Biochemist: The target is ribosomal RNA small subunit methyltransferase E, with this sequence: MSASLLRSDEIPDDGGRLVISGPEGKHGAAALRLKPGEGILVGDGAGVLAECEVVSAAGSEVEVVVRSRTEHQAPRPSVTIVQALPKSERSELAVDLATEAGADEIIPWQADRCISRWTGGKDKADKGRQKWQNAARAAAKQARRAFEPPIGELVDTKTLTGMVADWANTSSAVIVLHEEESRAFTDLVANAVGEGIERIVLVVGPEGGVAEHEIEALREAGATPALLGPEVLRTSTAAAVALGAIGALTARWPSSRG

The starting nanobody is: QVQLVESGGGLVQAGGSLRLSCAASGSTDDTLLMGWYRQAPGKQRELVATIIRGVLKNYADSVKGRFTISRDNAKNTVYLQMNSLKPEDTAVYYCRHVAVEGGYEFDYWGQGTQVTVSS

This is the structural model for those sequences.
């Protein structure tokens, strides 16, 4: 089995000792039941992973010694997922799957055709965002990722359109996944690689699809609609499938030895 | 270190053909992209044709159906077959190779070869 991963914001150099406390320490001691001598990973969610050995685990604390500390580079190109809010029962699943597949950032989008709505008060959007961040953290730990993807603030289509226009002034490719397009997703990814694009932004619509006026506004701002593949995918799985295709076609995934 | 040497450029009449070759020397085990780019005087360098992961070919719209990219893995060489050449194809053509080592991209360019298409 892969070693468990615990979070800590500060991770010392090789040979250093670290006490993990609070809810994370309780998880390690009580839920994982870690024992002295066990190997674990400790990560800060910001690129540092350390192979550690448990010194003690009791109550709500786990003490470890760092055996090997590594600072990982962010994947290139980075991938930002703009995720239209799925139906409530599938909301965190979309985040879970995208995080496991390697998303570098996830931005919730209140698209016109979303069934779920986080509007109607700042508290509702904040609570939804926090549920998504909790899901991303759990999925990143389970996938042993060095980076936990941040969850952005909820955007509506007007705000998203402005962000797309801003991205157009950077080394970015913004792709809207849309089933009625003839332009193939893989062609857009290949072109992005050939042009040296540093960020890919994927816009994933709600179950009811992206409204025509939203497609046109995003296109005018610089986004390109594209067909991901021949199958019709649920909004909760589309980002993960697209991340797999990006991994295979970019430097994010190593190739087989020639 | 990867070094790229282009050959096959020259002067050709419109409607003619040329075949560019790019031989890569040096070691790399992980190649993301091999391809051809061109730059006409006073213009920005533009993508002409690329091969991603040795499999996925991509072409600029202006050359589709006329140009063919290919490679010979055994000789570590990439080719560009240019047919039905037009005066607007006149440019310096550059070979590009992107290697990936330890998760980092390493971008290599050749010196360029001149292609001139007279009408």
């Amino acid at each position: 089995m892969s070693a468990s991963l615990l979070r800590s914001d500060e991770i010392p150099d090789d040979g250093g000792r670290l006490v993990i406390s609070g809810p994370e320490g309780k998880h390690g001691a009580a839920a994982l039941r870690l024992k002295p001598g066990e190997g674990i990973l400790v990560g800060d969610g910001a690129g540092v992973l350390a192979e550690c050995e448990v010194v003690s685990a009791a109550g709500s604390e786990v003490e470890v010694v760092v055996r090997s500390r590594t600072e990982h580079q962010a994947p290139r190109p980075s991938v930002t997922i703009v995720q239209a809010l799925p139906k409530s029962e599938r909301s965190e699943l979309a985040v879970d799957l995208a995080t496991e597949a390697g998303a570098d950032e996830i931005i919730p989008w209140q698209a016109d055709r979303c069934i779920s709505r986080w509007t109607g008060g700042k508290d509702k959007a904040d609570k939804g965002r926090q549920k998504w961040q909790n899901a991303a953290r759990a999925a990143a730990k389970q996938a042993r990722r060095a980076f936990e993807p941040p969850i952005g603030e909820l955007v509506d289509t007007k705000t998203l359109t402005g962000m797309v226009a801003d991205w157009a002034n950077t080394s970015s490719a913004v792709i809207v996944l849309h089933e009625e397009e003839s332009r193939a997703f893989t062609d857009l990814v290949a072109n992005a690689v050939g042009e040296g694009i540093e960020r890919i932004v994927l816009v994933v619509g709600p179950e009811g699809g992206v409204a025509e006026h939203e497609i046109e506004a995003l296109r005018e701002a610089g986004a390109t609609p594209a067909l991901l593949g021949p199958e019709v995918l649920r909004t909760s799985t589309a980002a993960a499938v697209a991340l797999g295709a990006i991994g295979a076609l970019t430097a994010r995934w190593p190739s087989s030895r020639g | 270190q990867v070094q790229l040497v282009e050959s096959g450029g020259g002067l050709v009449q419109a409607g003619g053909s040329l075949r560019l070759s790019c031989a890569a020397s040096g070691s790399t085990d992980d190649t993301l992209l091999m391809g051809w780019y061109r730059q006409a005087p006073g213009k920005q360098r533009e993508l002409v044709a690329t091969i991603i992961r040795g499999v996925l070919k991509n072409y600029a719209d202006s050359v589709k159906g006329r140009f063919t990219i290919s490679r010979d893995n055994a000789k570590n060489t990439v080719y560009l077959q240019m047919n039905s050449l037009k005066p607007e194809d006149t440019a310096v053509y550059y070979c590009r190779h992107v290697a990936v080592e330890g998760g980092y991209e390493f971008d290599y360019w050749g010196q360029g070869t001149q292609v001139t298409v007279s009408s």

Structural biologist: Every structure and binding outcome we discuss comes from computation, not from experiment.

Biochemist: Numbering sequentially along each chain, the first step is R96H in the binder's CDR3, where Arg96 hydrogen-bonds to the backbone of target Gly194. Is it predicted to be harmful or helpful?

Structural biologist: Harmful, apparently. The variant cannot be placed reliably on the target. Histidine is shorter and usually uncharged, so it probably cannot reproduce arginine's bond to that backbone.

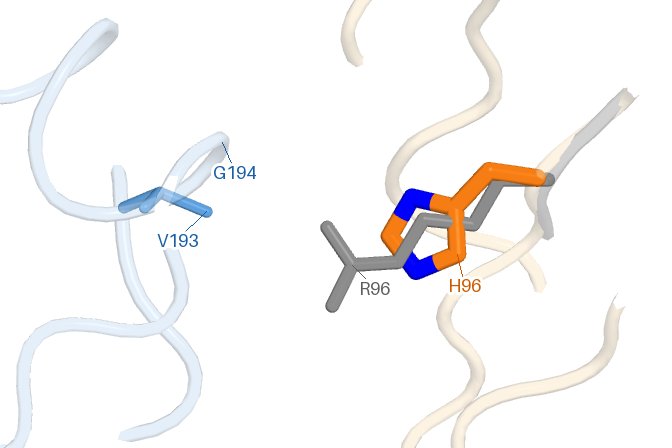
R96H overlaid on the earlier pose near target Val193 and Gly194, with the old side chain gray, the new one orange and target residues blue. In every panel, a dashed line is a polar contact in that particular model; the discussion ignores those that don't recur across predictions.

Biochemist: In CDR2, Arg53 hydrogen-bonds to the backbone of target Thr250 and Trp253, and both bonds to and rests against Ser255. Briefly, what is the expected effect of R53M?

Structural biologist: It is expected to diminish binding, and no convincing arrangement of the complex emerges. Methionine keeps much of the length but cannot donate hydrogen bonds, which this target loop seems to require.

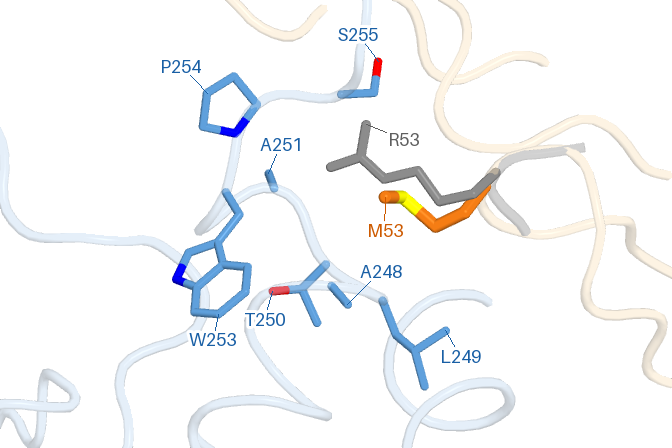
R53M overlaid on the earlier pose, with target Thr250, Trp253 and Ser255.

Biochemist: Asp30 in CDR1 lies against target Ser255, hydrogen-bonding to its side chain and backbone. Does D30F enhance binding?

Structural biologist: No, it reduces predicted binding and leaves the binder's position uncertain. A rigid aromatic ring may be hard to accommodate here, though this step cannot separate added bulk from lost hydrogen bonds.

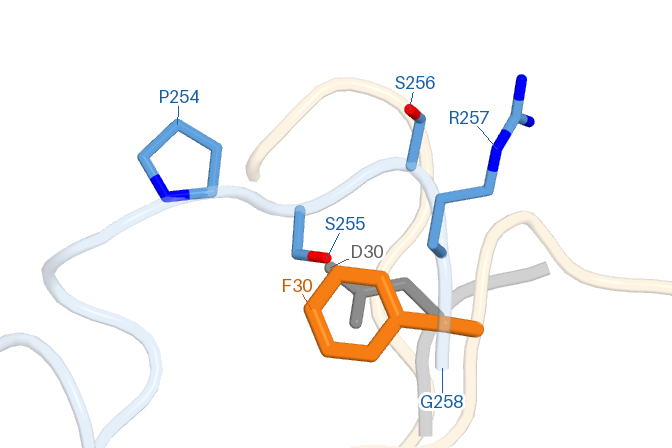
D30F beside the target stretch from Pro254 to Gly258.

Biochemist: Back to binder Arg53 and its bonds to target Thr250, Trp253 and Ser255. Before I put R53L on the order sheet, does it hurt binding?

Structural biologist: Yes, binding is predicted to suffer, and there is no dependable model of the new contacts. Leucine, like methionine, offers hydrophobic surface where the target's backbone probably needs a donor. The starting design remains the incumbent.

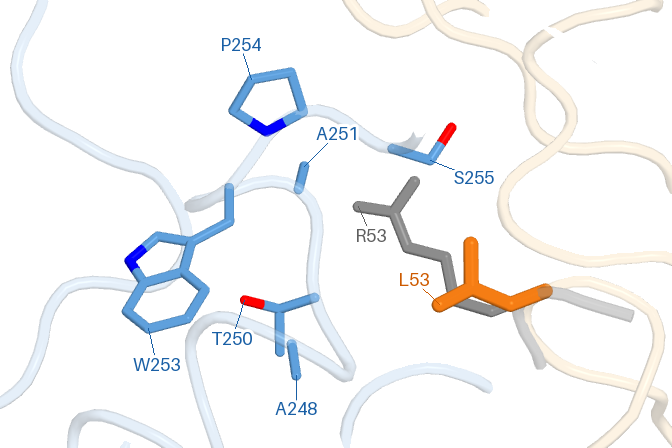
R53L superimposed on the earlier pose, near target Thr250, Trp253 and Ser255.

Biochemist: Leu56 in CDR2 rests against target Leu249. Hypothetically, would L56Y make binding worse or better?

Structural biologist: Better, by prediction, so it joins the incumbent. Tyr56 keeps the Leu249 contact, extends over target Thr186 and Ala190, and hydrogen-bonds to Thr186 and to both the side chain and backbone of Asp187. The ring seems to preserve leucine's hydrophobic role while carrying a hydroxyl to the polar part of this helical surface.

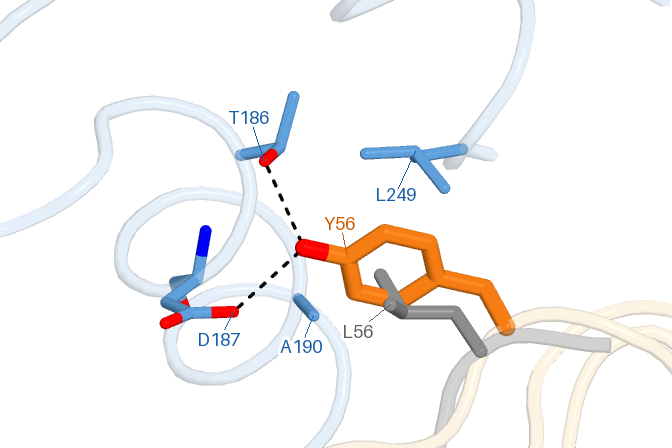
L56Y with target Thr186, Asp187, Ala190 and Leu249.

Biochemist: Ile52, also in CDR2, nestles against target Ala190, Val193 and Leu249. Would one expect I52Y to bind less well than the incumbent?

Structural biologist: Yes, far weaker binding is predicted, with no trustworthy placement of the binder. Those helical residues form a compact hydrophobic patch, and tyrosine is probably the wrong size and shape for it.

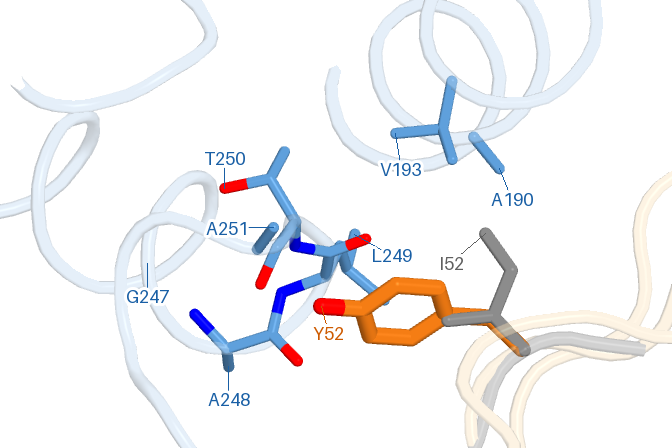
I52Y overlaid on the earlier pose, among target Ala190, Val193 and Leu249.

Biochemist: Asp29 in CDR1 has no lasting contact with the target. Is D29E harmful or helpful?

Structural biologist: Neither, apparently: predicted binding is about the same, and Asp29 stays. Glutamate finds no steady partner either, so lengthening the side chain while keeping its charge presumably changes little.

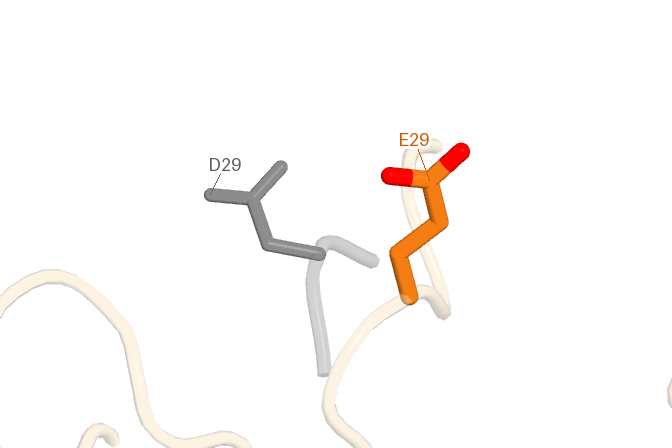
D29E on the binder, with no target residue close enough to draw.

Biochemist: Tyr104 in CDR3 only grazes target Gln73. For my report, what is the expected effect of Y104L?

Structural biologist: It is expected to enhance binding and is carried forward. Yet Leu104 also just grazes Gln73. Elsewhere, framework Tyr37 gains some packing against target Gly194, a contact that comes and goes between models. The contacts do not really explain this improvement.

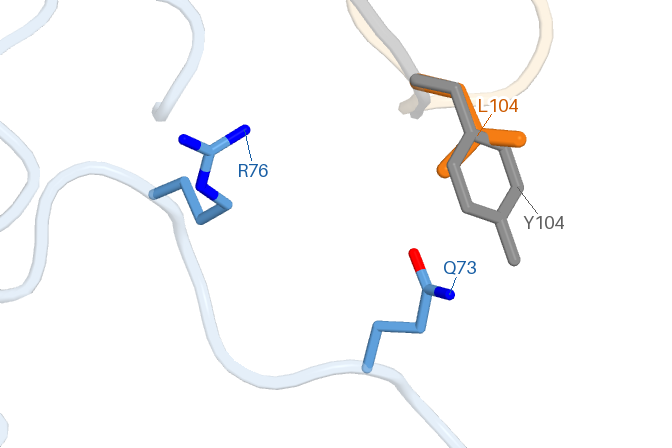
Y104L near target Gln73 and Arg76.

Biochemist: Asn58 in CDR2 sits against target Ala190. Does the N58D variant enhance binding?

Structural biologist: No, it greatly reduces predicted binding, and the complex has no well-defined arrangement. Aspartate is nearly the same size as asparagine, which points to charge: it may be repelled by nearby target Asp187.

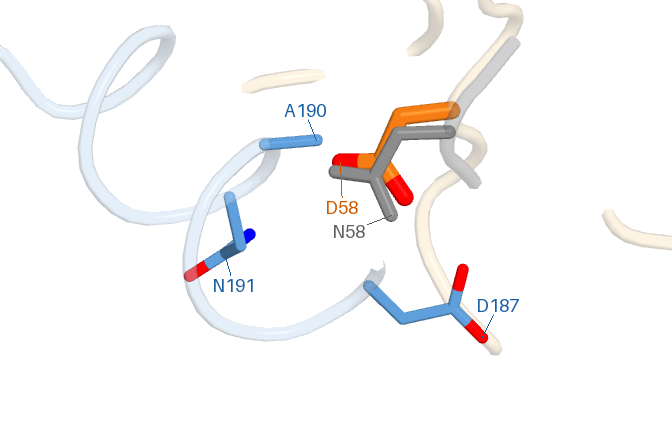
N58D with target Asp187, Ala190 and Asn191.

Biochemist: N58P replaces that same asparagine beside target Ala190. Before I order it, does it hurt binding?

Structural biologist: Yes, modelled binding suffers badly, again without a reliable placement. Proline restricts the backbone and removes its amide hydrogen, so it could distort this stretch of the nanobody.

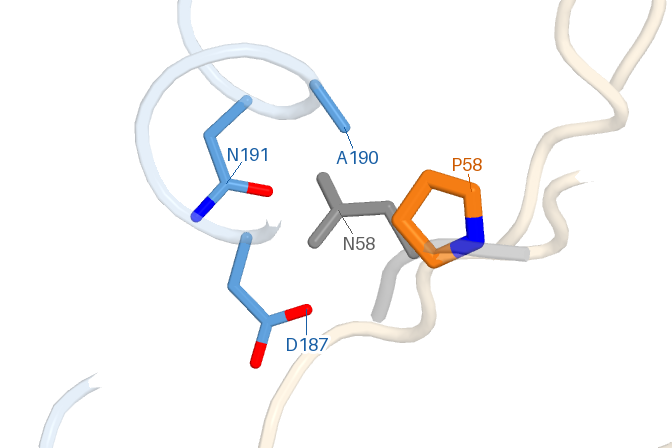
N58P beside target Asp187, Ala190 and Asn191.

Biochemist: Returning to binder Ile52, against target Ala190, Val193 and Leu249, would I52L hypothetically be worse or better?

Structural biologist: Far worse, the prediction says. Leu52 touches the same residues, while binder Arg53 loses a hydrogen bond to the backbone of target Ala248 and gains packing on Ser255. Those small shifts hardly explain so large a drop. Taken with the tyrosine result, it suggests that isoleucine's particular shape, branched close to the backbone, matters here.

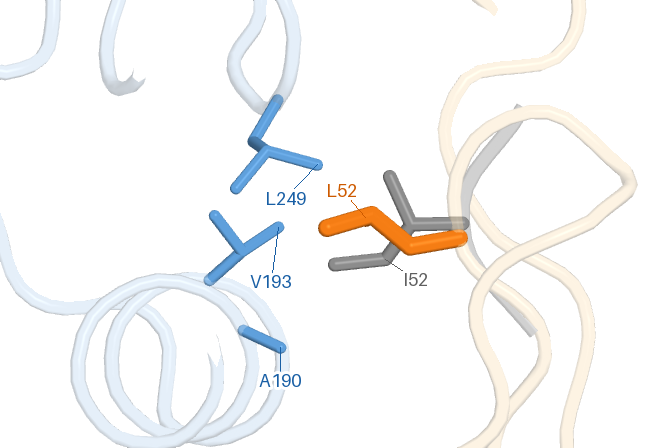
I52L among target Ala190, Val193 and Leu249.

Biochemist: The incumbent still has Asn58 against target Ala190. Would one anticipate N58Y binding less well?

Structural biologist: No, better binding is expected, and this becomes the incumbent. Tyr58 lies along target Asp187, Ala190 and Asn191, and hydrogen-bonds to Asn191. Binder Tyr37 loses its packing on target Gly194, and binder Arg53 its bond to the Ala248 backbone. Covering more of the helix with an uncharged ring probably outweighs those losses.

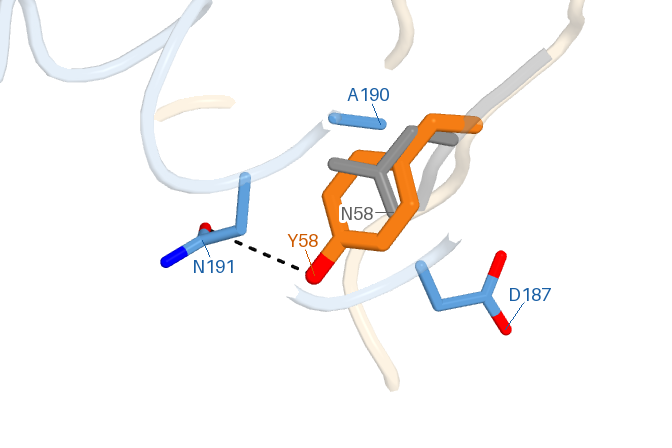
N58Y alongside target Asp187, Ala190 and Asn191.

Biochemist: Binder Asp30 still hydrogen-bonds to target Ser255. Is D30L harmful or helpful?

Structural biologist: Neither, going by the prediction, so Asp30 stays. Leu30 merely brushes target Ser255 and Arg257. Binder Asp29 now touches Arg257, and binder Arg53 rests on target Ala248 and bonds to its backbone, while binder Leu32 loses contact with target Val193. The Asp30 bond thus looks dispensable, or at least replaceable. Phenylalanine's earlier trouble may have been its shape, although that replacement was made in a different incumbent.

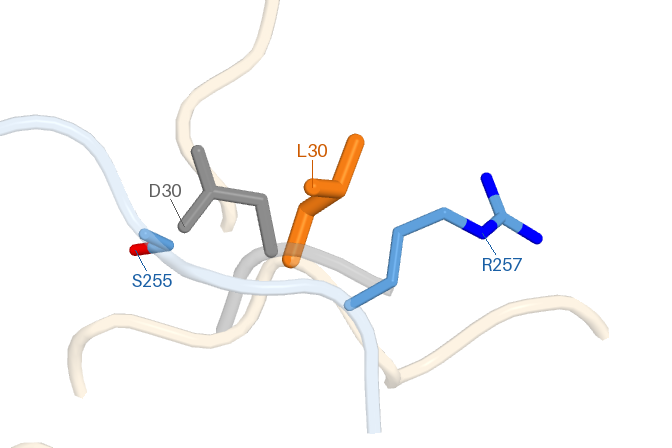
D30L near target Ser255 and Arg257.

Biochemist: Binder Arg53 continues to bond to the backbone of target Thr250 and Trp253 and to lean on Ser255. In short, what is the expected effect of R53P?

Structural biologist: It is expected to diminish binding severely, with no credible bound arrangement. Proline cannot donate those hydrogen bonds, and it may also bend CDR2 out of shape.

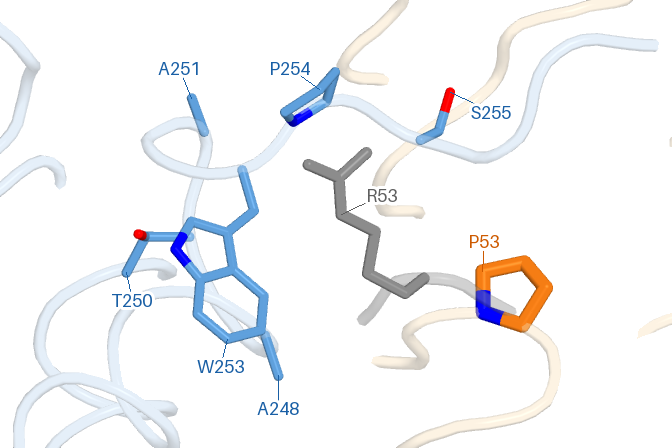
R53P overlaid on the earlier pose, with target Thr250, Trp253 and Ser255.

Biochemist: Glu105 in CDR3 contacts target Ala251. Does E105R enhance binding?

Structural biologist: No, it reduces computed binding. Arg105 gives up Ala251 and only skims target Val193. Glu105 forms a salt bridge with target Arg76 in the starting model, so a positive charge may be unwelcome here, even though the incumbent does not show that bridge.

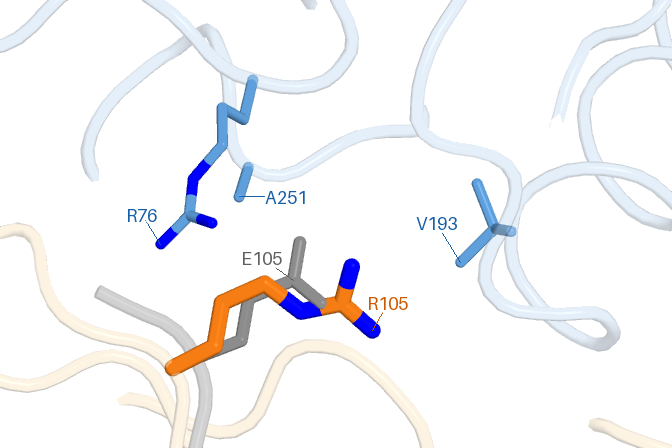
E105R with target Arg76, Val193 and Ala251.

Biochemist: The incumbent's Leu104 has no persistent target contact. Before L104T goes on the order sheet, does it hurt binding?

Structural biologist: No, it is predicted to be essentially neutral, and Leu104 stays. Thr104 has no regular partner either. Perhaps the earlier gain here owes more to removing tyrosine than to adding leucine.

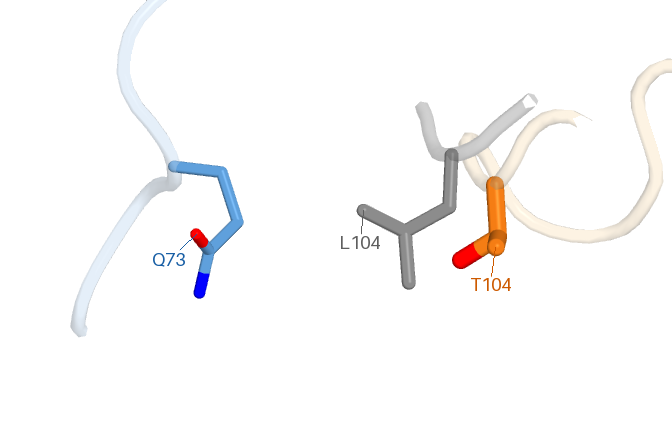
L104T near target Gln73.

Biochemist: Which design comes out best overall?

Structural biologist: The one carrying L56Y, N58Y and Y104L. It is predicted to bind far better than the start, and its interface is modelled with confidence. Its sequence is: QVQLVESGGGLVQAGGSLRLSCAASGSTDDTLLMGWYRQAPGKQRELVATIIRGVYKYYADSVKGRFTISRDNAKNTVYLQMNSLKPEDTAVYYCRHVAVEGGLEFDYWGQGTQVTVSS

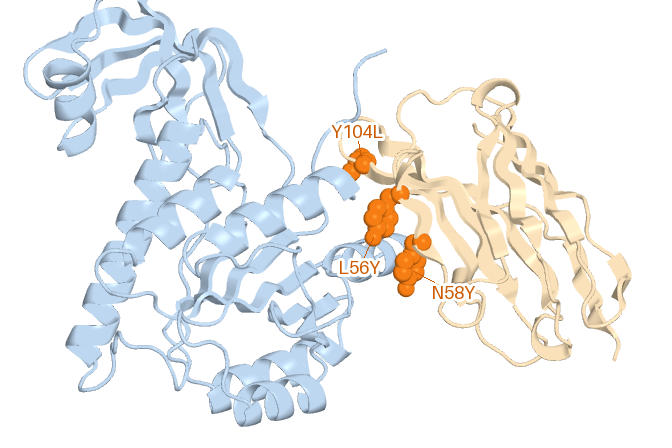
The whole final complex, with the target pale blue, the binder pale orange and the side chains from L56Y, N58Y and Y104L as orange spheres.

Biochemist: So what does this target want from a binder?

Structural biologist: The predictions favor an interface built around CDR2, with a hydrophobic center and hydrogen bonds on either side. Binder position 52 prefers isoleucine against target Ala190, Val193 and Leu249. Tyrosines at binder positions 56 and 58 cover the helix and bond to target Thr186, Asp187 and Asn191. Long hydrogen-bond donors suit the target's backbone, with binder Arg53 reaching Thr250 and Trp253, and binder Arg96 reaching Gly194. Glutamate is favored over arginine at binder position 105. Binder Leu32, Leu33, Tyr37, Leu47 and Val100 also make contact, but no replacement tests them.

On the binder, the predictions argue against giving up either arginine, reshaping position 52 even to leucine, putting aspartate or proline at 58, or having phenylalanine at 30 or tyrosine at 104. They leave more freedom at the edges, where Glu29, Leu30 and Thr104 are each tolerated without improving predicted binding.